# Side-chain choices for a minibinder against a cyanobacterial peptidase A2 protein

The surface that this binder covers is a patch of β-strands and adjoining loops, where exposed aromatic and aliphatic side chains lie among polar and charged ones. It belongs to a peptidase A2 domain-containing protein from Cyanobacteriota, and the binder is a minibinder of 66 residues. All structures and binding effects here are model predictions, so experiments might show something different.

Target sequence: MQATVGAIESGDFVRLRLLVDTGASFTILPIQVLKDLGYDIHNPLRRQEIFTGQGRIYAPVVRTSWFNCVGQLIENFEIIAHDIPSPLRLDGLLGMDFLCPFRAVISVSSAEIRYQRR

Starting binder: QPVEQPLNILRQIKDGNYVIEYKGKIYEAERFDTKDVRYVFVHGGYVHLFDKDKNAISSVRAKLIQ

Predicted structure:
Amino acid sequence: MQATVGAIESGDFVRLRLLVDTGASFTILPIQVLKDLGYDIHNPLRRQEIFTGQGRIYAPVVRTSWFNCVGQLIENFEIIAHDIPSPLRLDGLLGMDFLCPFRAVISVSSAEIRYQRR
Amino acid sequence: QPVEQPLNILRQIKDGNYVIEYKGKIYEAERFDTKDVRYVFVHGGYVHLFDKDKNAISSVRAKLIQ
């Protein structure tokens, strides 16, 4: 799936090839791509817990100027900066935060019953 | 409601810059090739240009004038 992400302070953008992953809660892009677009991964919006094949980690989140995939253009789209193994020549993951925006609110709310629900 | 809208050029002024409308506001944008441009998105001091399939083409500087 081809996507485009805009730079923080210019008209520049980068085209990326993403794996559509309905099992991923978050969209994930390569660290160096986001740095090249001017995003400061060392001073992130926050660090987000994600689960990888190597276990639980915390990865920086940046607020991108804009993100476009399949004609869906979203400003201020939050993206996890993390490098994934790329044996399939893919740049990152397109997660449920893009694929299903209305659903995410409900799952967060209903999980308030402690960790047992989440 | 989409952040992009169809390109709406109101006029061209001296130096070849375009006056465009975006979401009810008027911007002066640096000249660009209109041939394949269908949609625009104004953000961060730029007009971002998109084709009919909403692929990004380029961006030019723009400033709010009204």

The target's strands present the hydrophobic residues Phe13, Trp66 and Leu73, along with Thr4, Arg15, Asn68, Glu75 and Asn76. Its loops supply Glu9, Ser10, Gly11, Ser65 and Gly71. The binder meets them with Phe41, His43, Tyr46, His48, Phe50 and Ser59 from its own strands, and with Val3, Glu4, Lys54 and Ala56 from its loops.

Each variant makes one change to the parent sequence, meaning the best design so far, and is compared with it.

## 1. H48Y

The H48Y variant ranks better than the starting binder and becomes the parent sequence. On the binder's fifth strand, histidine rests only against the target's Trp66. Tyrosine keeps that contact, extends to Gly11 and Phe13, and hydrogen-bonds to the backbone of Ser10. Its longer reach and hydroxyl tip probably explain the gain, which comes even though binder His43 loses its hydrogen bond to target Ser65.

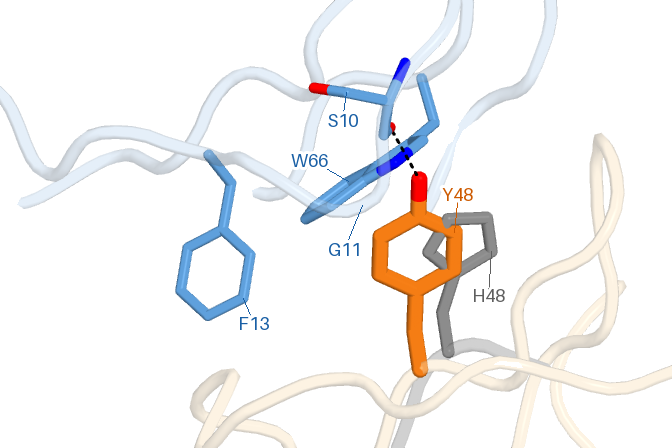
H48Y, with the old side chain in gray, the new one in orange, and target residues Ser10, Gly11, Phe13 and Trp66 in blue. Each close-up shows one of several predicted models, with close polar atoms joined by dashes; the description keeps to bonds found in a majority of the models.

## 2. F41Y

F41Y leaves the ranking about the same and is not kept. Either ring, projecting from the fourth strand, lies against the target's Trp66, Leu73 and Glu75. The added hydroxyl hydrogen-bonds to Glu75, and binder His43 regains its bond to target Ser65. Such bonds may do little more than replace those the same groups would make with water.

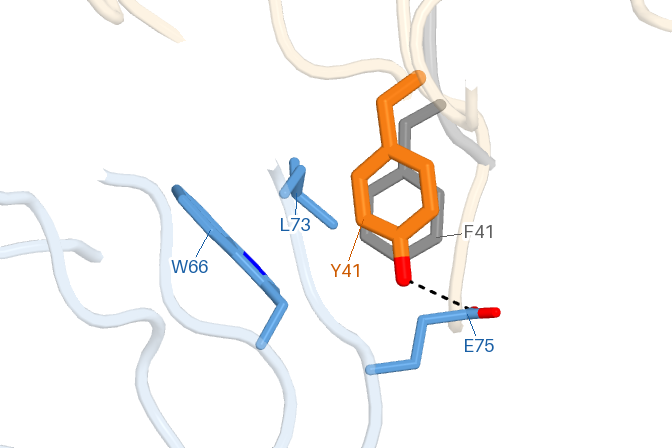
F41Y beside the target's Trp66, Leu73 and Glu75.

## 3. A56D

Predicted affinity falls with A56D. Ala56, in a binder loop, touches the target's Phe13 and makes a backbone hydrogen bond to Arg15. Aspartate preserves both and adds a salt bridge with Arg15 and a hydrogen bond to target Thr4. The contacts alone do not explain the loss, but stripping water from a carboxylate beside Phe13 may cost more than the new bonds return.

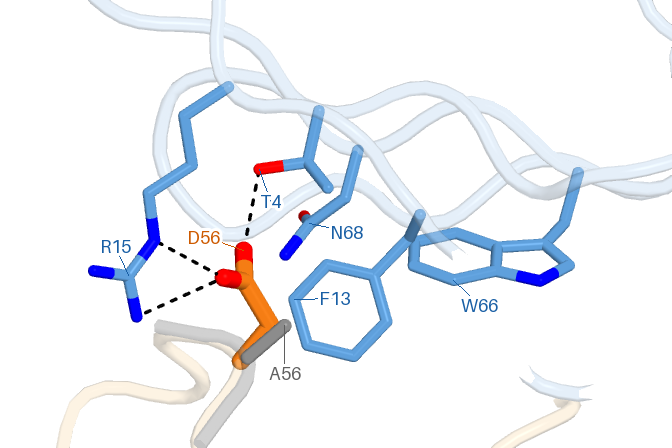
A56D among target residues Thr4, Phe13, Arg15, Trp66 and Asn68.

## 4. A56M

The A56M variant comes out far behind in the prediction. Methionine retains alanine's contacts and also reaches the target's Thr4 and Trp66, but binder Tyr48 loses its contact with target Phe13. A plausible reading is that a long side chain here competes for space that the tyrosine already uses well.

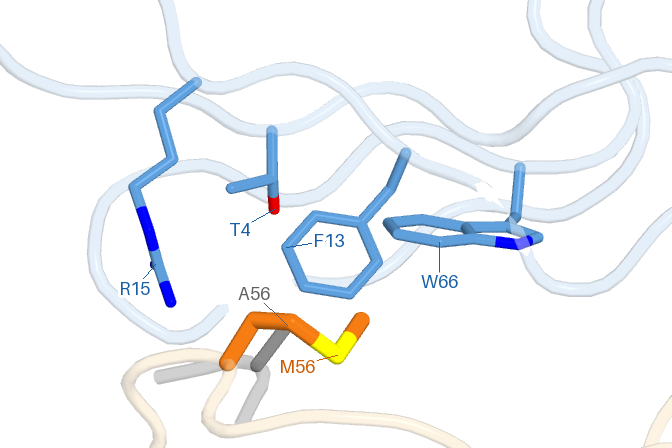
A56M with the target's Thr4, Phe13, Arg15 and Trp66.

## 5. V3R

V3R is predicted to be harmless but no improvement, so valine stays. In the loop near the binder's N-terminus, both side chains lean on the target's Leu73 and Glu75. Arginine adds a salt bridge with Glu75, and the bond from binder His43 to target Ser65 returns. Restraining a flexible side chain in a loop may offset the attraction between the charges.

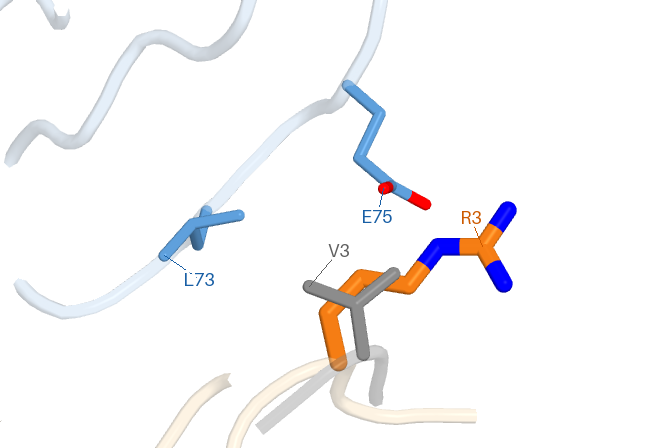
V3R next to Leu73 and Glu75 of the target.

## 6. F50I

With F50I, the design ranks worse. Phe50, on the fifth strand, sits against the target's Leu73, which isoleucine only grazes. Binder His43 recovers its hydrogen bond to target Ser65, without rescuing the variant. Both side chains are hydrophobic, so the likely problem is the shorter reach of isoleucine.

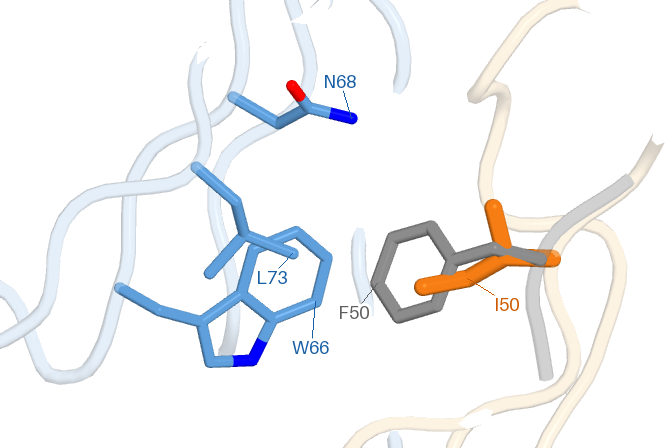
F50I and the target residues Trp66, Asn68 and Leu73.

## 7. I57K

The prediction is essentially unmoved by I57K, and the parent sequence stands. Whether isoleucine or lysine, this residue on the sixth strand makes only glancing contact with the target's Phe13 and Arg15. It appears too peripheral for even a new positive charge to matter.

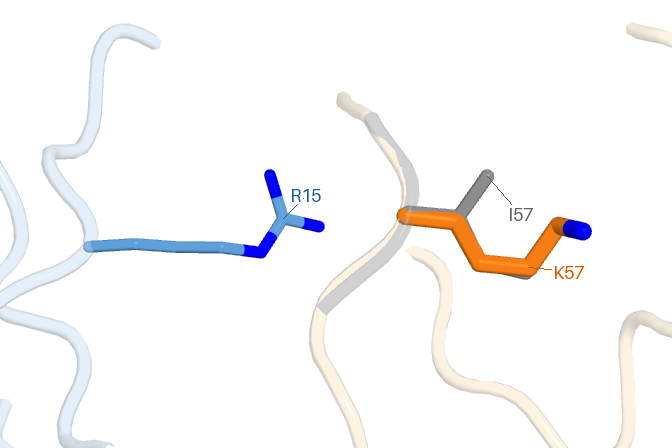
I57K near the target's Arg15.

## 8. H43K

Predicted affinity rises sharply with H43K, which joins Tyr48 in the parent sequence. His43, on the fourth strand, scarcely reaches the target's Ser65 and Glu75. Lysine lies along Glu75, forms a salt bridge with it, and hydrogen-bonds to Asn76 and the backbone of Ser65.

Its length seems to deliver a positive charge into a cluster of acceptors. V3R also pairs with Glu75, to no benefit, which suggests that the value of a salt bridge depends on its placement and surroundings.

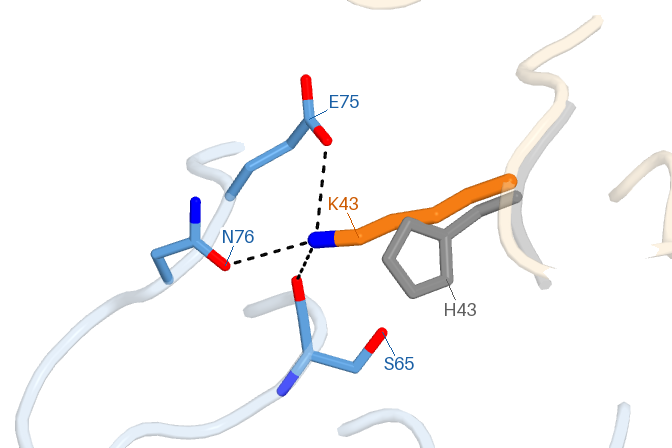
H43K with target residues Ser65, Glu75 and Asn76.

## 9. A56P

A56P ranks level with the parent sequence and is not carried forward. Proline keeps the loop's backbone hydrogen bond to target Arg15 and its contact with Phe13, and adds contacts with Thr4 and Trp66. These are the same partners that methionine has, but here binder Tyr48 stays against Phe13. Taken together, the variants suggest that position 56 suits a compact, uncharged residue.

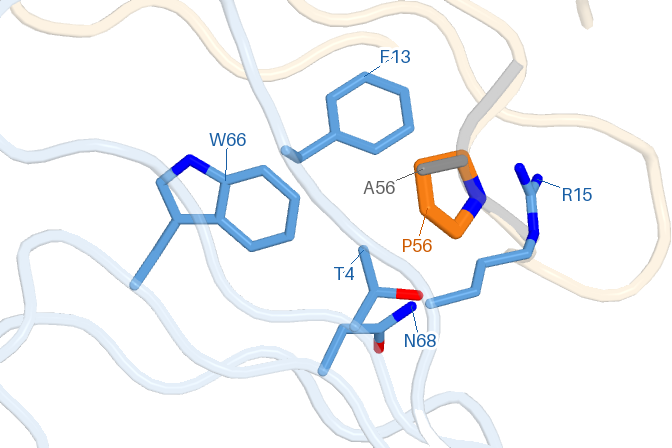
A56P amid the target's Thr4, Phe13, Arg15, Trp66 and Asn68.

## 10. S59R

The S59R change is predicted to be harmful. Ser59, on the sixth strand, touches the target's Gly11 and hydrogen-bonds to its backbone. Arginine does likewise, while adding a bond to the Ser10 backbone and a salt bridge with Asp12. Within the binder, however, Tyr48 loses its hydrogen bond to the target's Ser10 backbone as Tyr46 gains one. The bulky side chain may be rearranging a network that works better around serine.

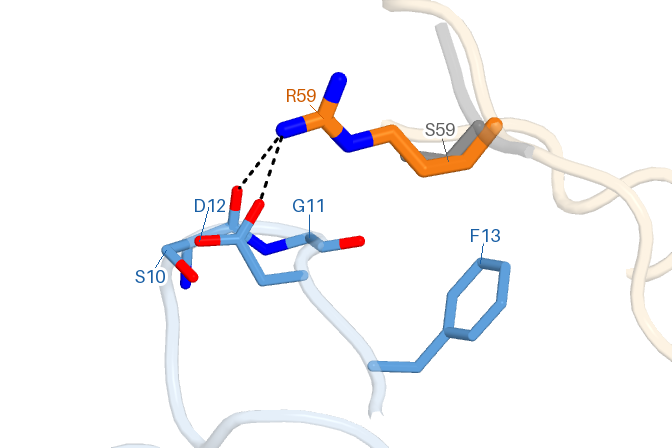
S59R alongside Ser10, Gly11, Asp12 and Phe13 of the target.

## 11. K43R

K43R comes out about even, so lysine remains. Arginine also forms the salt bridge with target Glu75 and the hydrogen bond to Asn76, and it still bonds to Ser65, though no longer to that residue's backbone. The site seems to ask for a long, positively charged hydrogen-bond donor, which either residue provides.

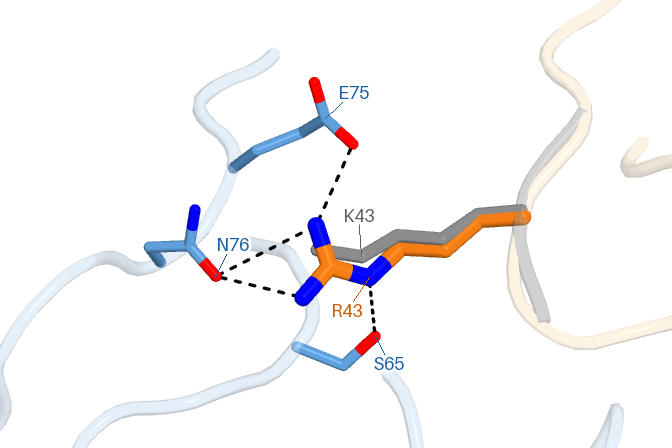
K43R with the target's Ser65, Glu75 and Asn76.

## 12. Y48V

Y48V puts the design behind in the prediction. Valine holds on to the target's Trp66 but gives up Gly11, Phe13 and the hydrogen bond to the Ser10 backbone. This resembles the pattern with histidine and supports the inference that tyrosine's advantage lies in spanning the distance from Trp66 to the loop.

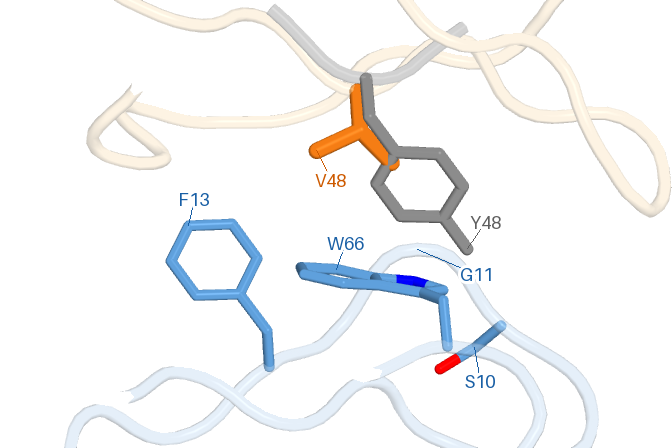
Y48V facing target residues Ser10, Gly11, Phe13 and Trp66.

## 13. Y46T

The Y46T variant ranks worse. From the fifth strand, Tyr46 covers the target's Ser10 and Gly11, whereas threonine touches only Gly11. Binder Ser59 also stops resting against that glycine. Glycine leaves the backbone open to a flat ring, and a small branched side chain probably covers this loop less well.

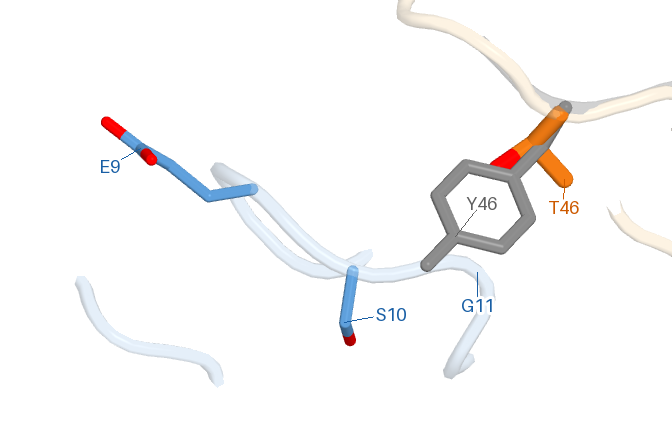
Y46T by the target's Glu9, Ser10 and Gly11.

## 14. F41Y

Made in a parent sequence that now carries Lys43, F41Y lowers predicted affinity. As before, the ring stays against the target's Trp66, Leu73 and Glu75, and its hydroxyl bonds to Glu75. This time binder Lys43 loses its salt bridge with Glu75 and its hydrogen bond to Asn76, although it gains a bond to Ser65.

The hydroxyl appears to compete with lysine for the same carboxylate. That would explain why the change is neutral alongside His43, which has no salt bridge to lose.

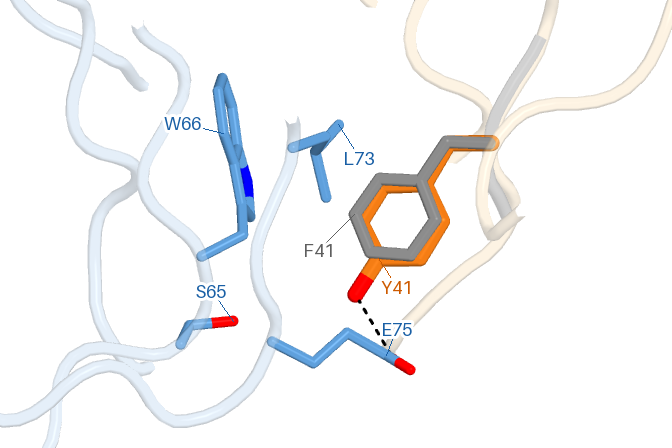
F41Y with Ser65, Trp66, Leu73 and Glu75 of the target.

## 15. F50L

F50L comes out behind in the prediction. Like isoleucine, leucine hardly reaches the target's Leu73, and binder Phe41 also loses contact with target Glu75. Since both aliphatic replacements fall short, the size and shape of the phenyl ring probably matter more than where the side chain branches.

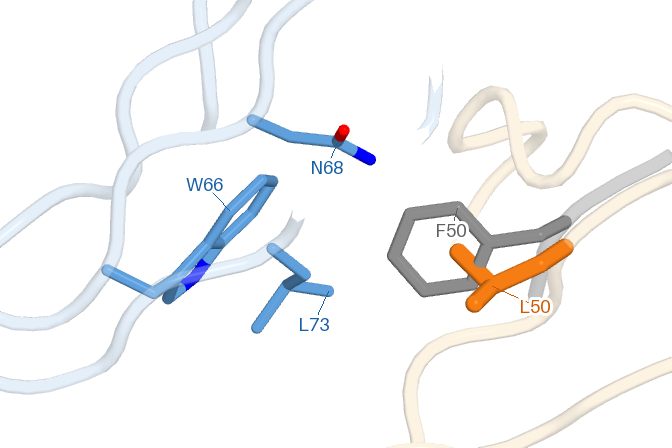
F50L near target residues Trp66, Asn68 and Leu73.

## 16. E4I

E4I is predicted to be helpful and enters the parent sequence. In the binder's N-terminal loop, glutamate and isoleucine both rest on the target's Leu73, so no new partner accounts for the gain. The likely difference is chemical, since a nonpolar side chain is a better neighbor for leucine than a charged one.

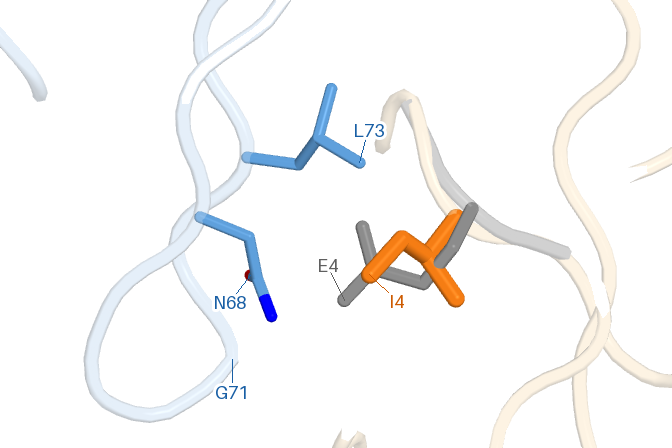
E4I, with the old binder laid onto the new pose, beside the target's Asn68, Gly71 and Leu73.

## 17. V19I

V19I makes no appreciable difference to the ranking and is not adopted. Position 19 lies on the binder's second strand, where neither side chain makes lasting contact with the target. A neutral result is unsurprising for a conservative change away from the interface.

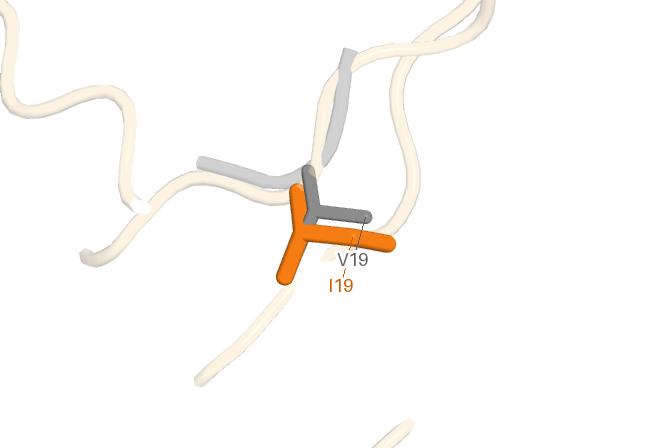
V19I, with no target residue close enough to be drawn.

## 18. K54Y

Predicted affinity holds roughly steady with K54Y, and the parent sequence keeps lysine. Both versions of this loop residue touch the target's Gly71 and make a backbone hydrogen bond to Asn68, and tyrosine also reaches Val70.

Elsewhere, binder Phe50 gains contact with target Trp66, and binder Ala56 with target Thr4. Against that, the binder's Ile4 leaves Leu73, its Lys43 loses the bond to Asn76, and its Ala56 loses the backbone bond to Arg15. These gains and losses may simply cancel.

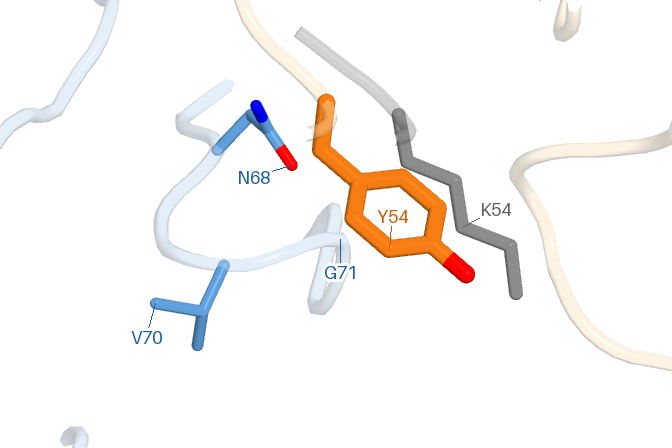
K54Y with the target's Asn68, Val70 and Gly71.

## 19. I4W

The I4W variant ranks worse. Isoleucine touches only the target's Leu73, while tryptophan also spreads over Asn68 and Gly71 and hydrogen-bonds to the Gly71 backbone. Binder Phe50 gains contact with target Trp66 as well. These contacts do not explain the decline, though fitting so large a ring may strain the binder's loop.

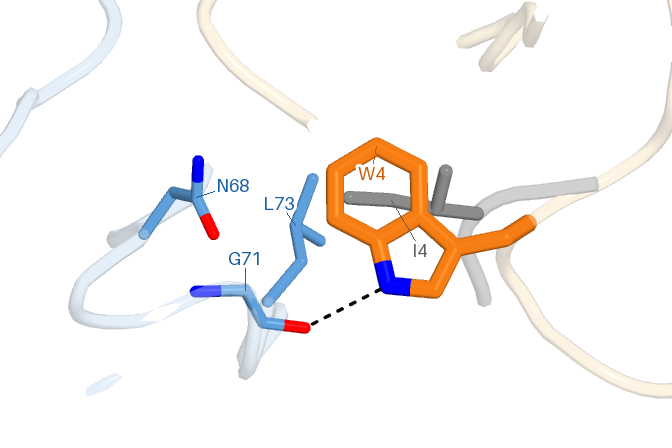
I4W against target residues Asn68, Gly71 and Leu73.

## What this target wants from a binder

The best design overall is variant 16, which combines E4I, H43K and H48Y. It ranks far better than the starting binder, and its interface is predicted with confidence.

Final binder: QPVIQPLNILRQIKDGNYVIEYKGKIYEAERFDTKDVRYVFVKGGYVYLFDKDKNAISSVRAKLIQ

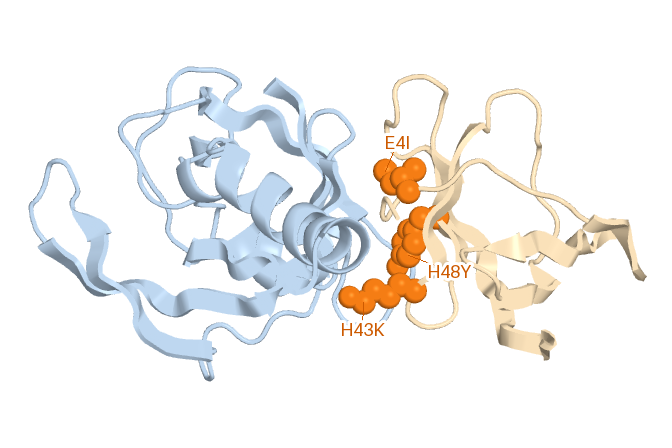
The whole final complex, with the target in pale blue, the binder in pale orange, and the side chains changed by E4I, H43K and H48Y as orange spheres.

The predictions favor aromatic side chains over the target's hydrophobic patch. The binder's Phe41 covers Trp66 and Leu73, its Phe50 reaches Leu73, and its Tyr48 links Trp66 and Phe13 to the Ser10 backbone. Binder Tyr46 and the small Ser59 complete the cover of the target's Ser10 and Gly11 loop. At binder position 4, a medium-sized nonpolar residue is preferred to either glutamate or tryptophan.

The favored place for positive charge is binder position 43, where lysine or arginine can engage the target's Glu75, Asn76 and Ser65 together. Position 56 does best with compact alanine or proline, while positions 3, 19, 54 and 57 tolerate the one replacement tried at each.

The predictions argue against replacing the rings at 46, 48 and 50 with smaller side chains, against aspartate or methionine at 56 and arginine at 59, and against tyrosine at 41 when Lys43 is present. On this surface, they favor a new contact only when its chemistry suits the site and it leaves the main interactions of its neighbors in place.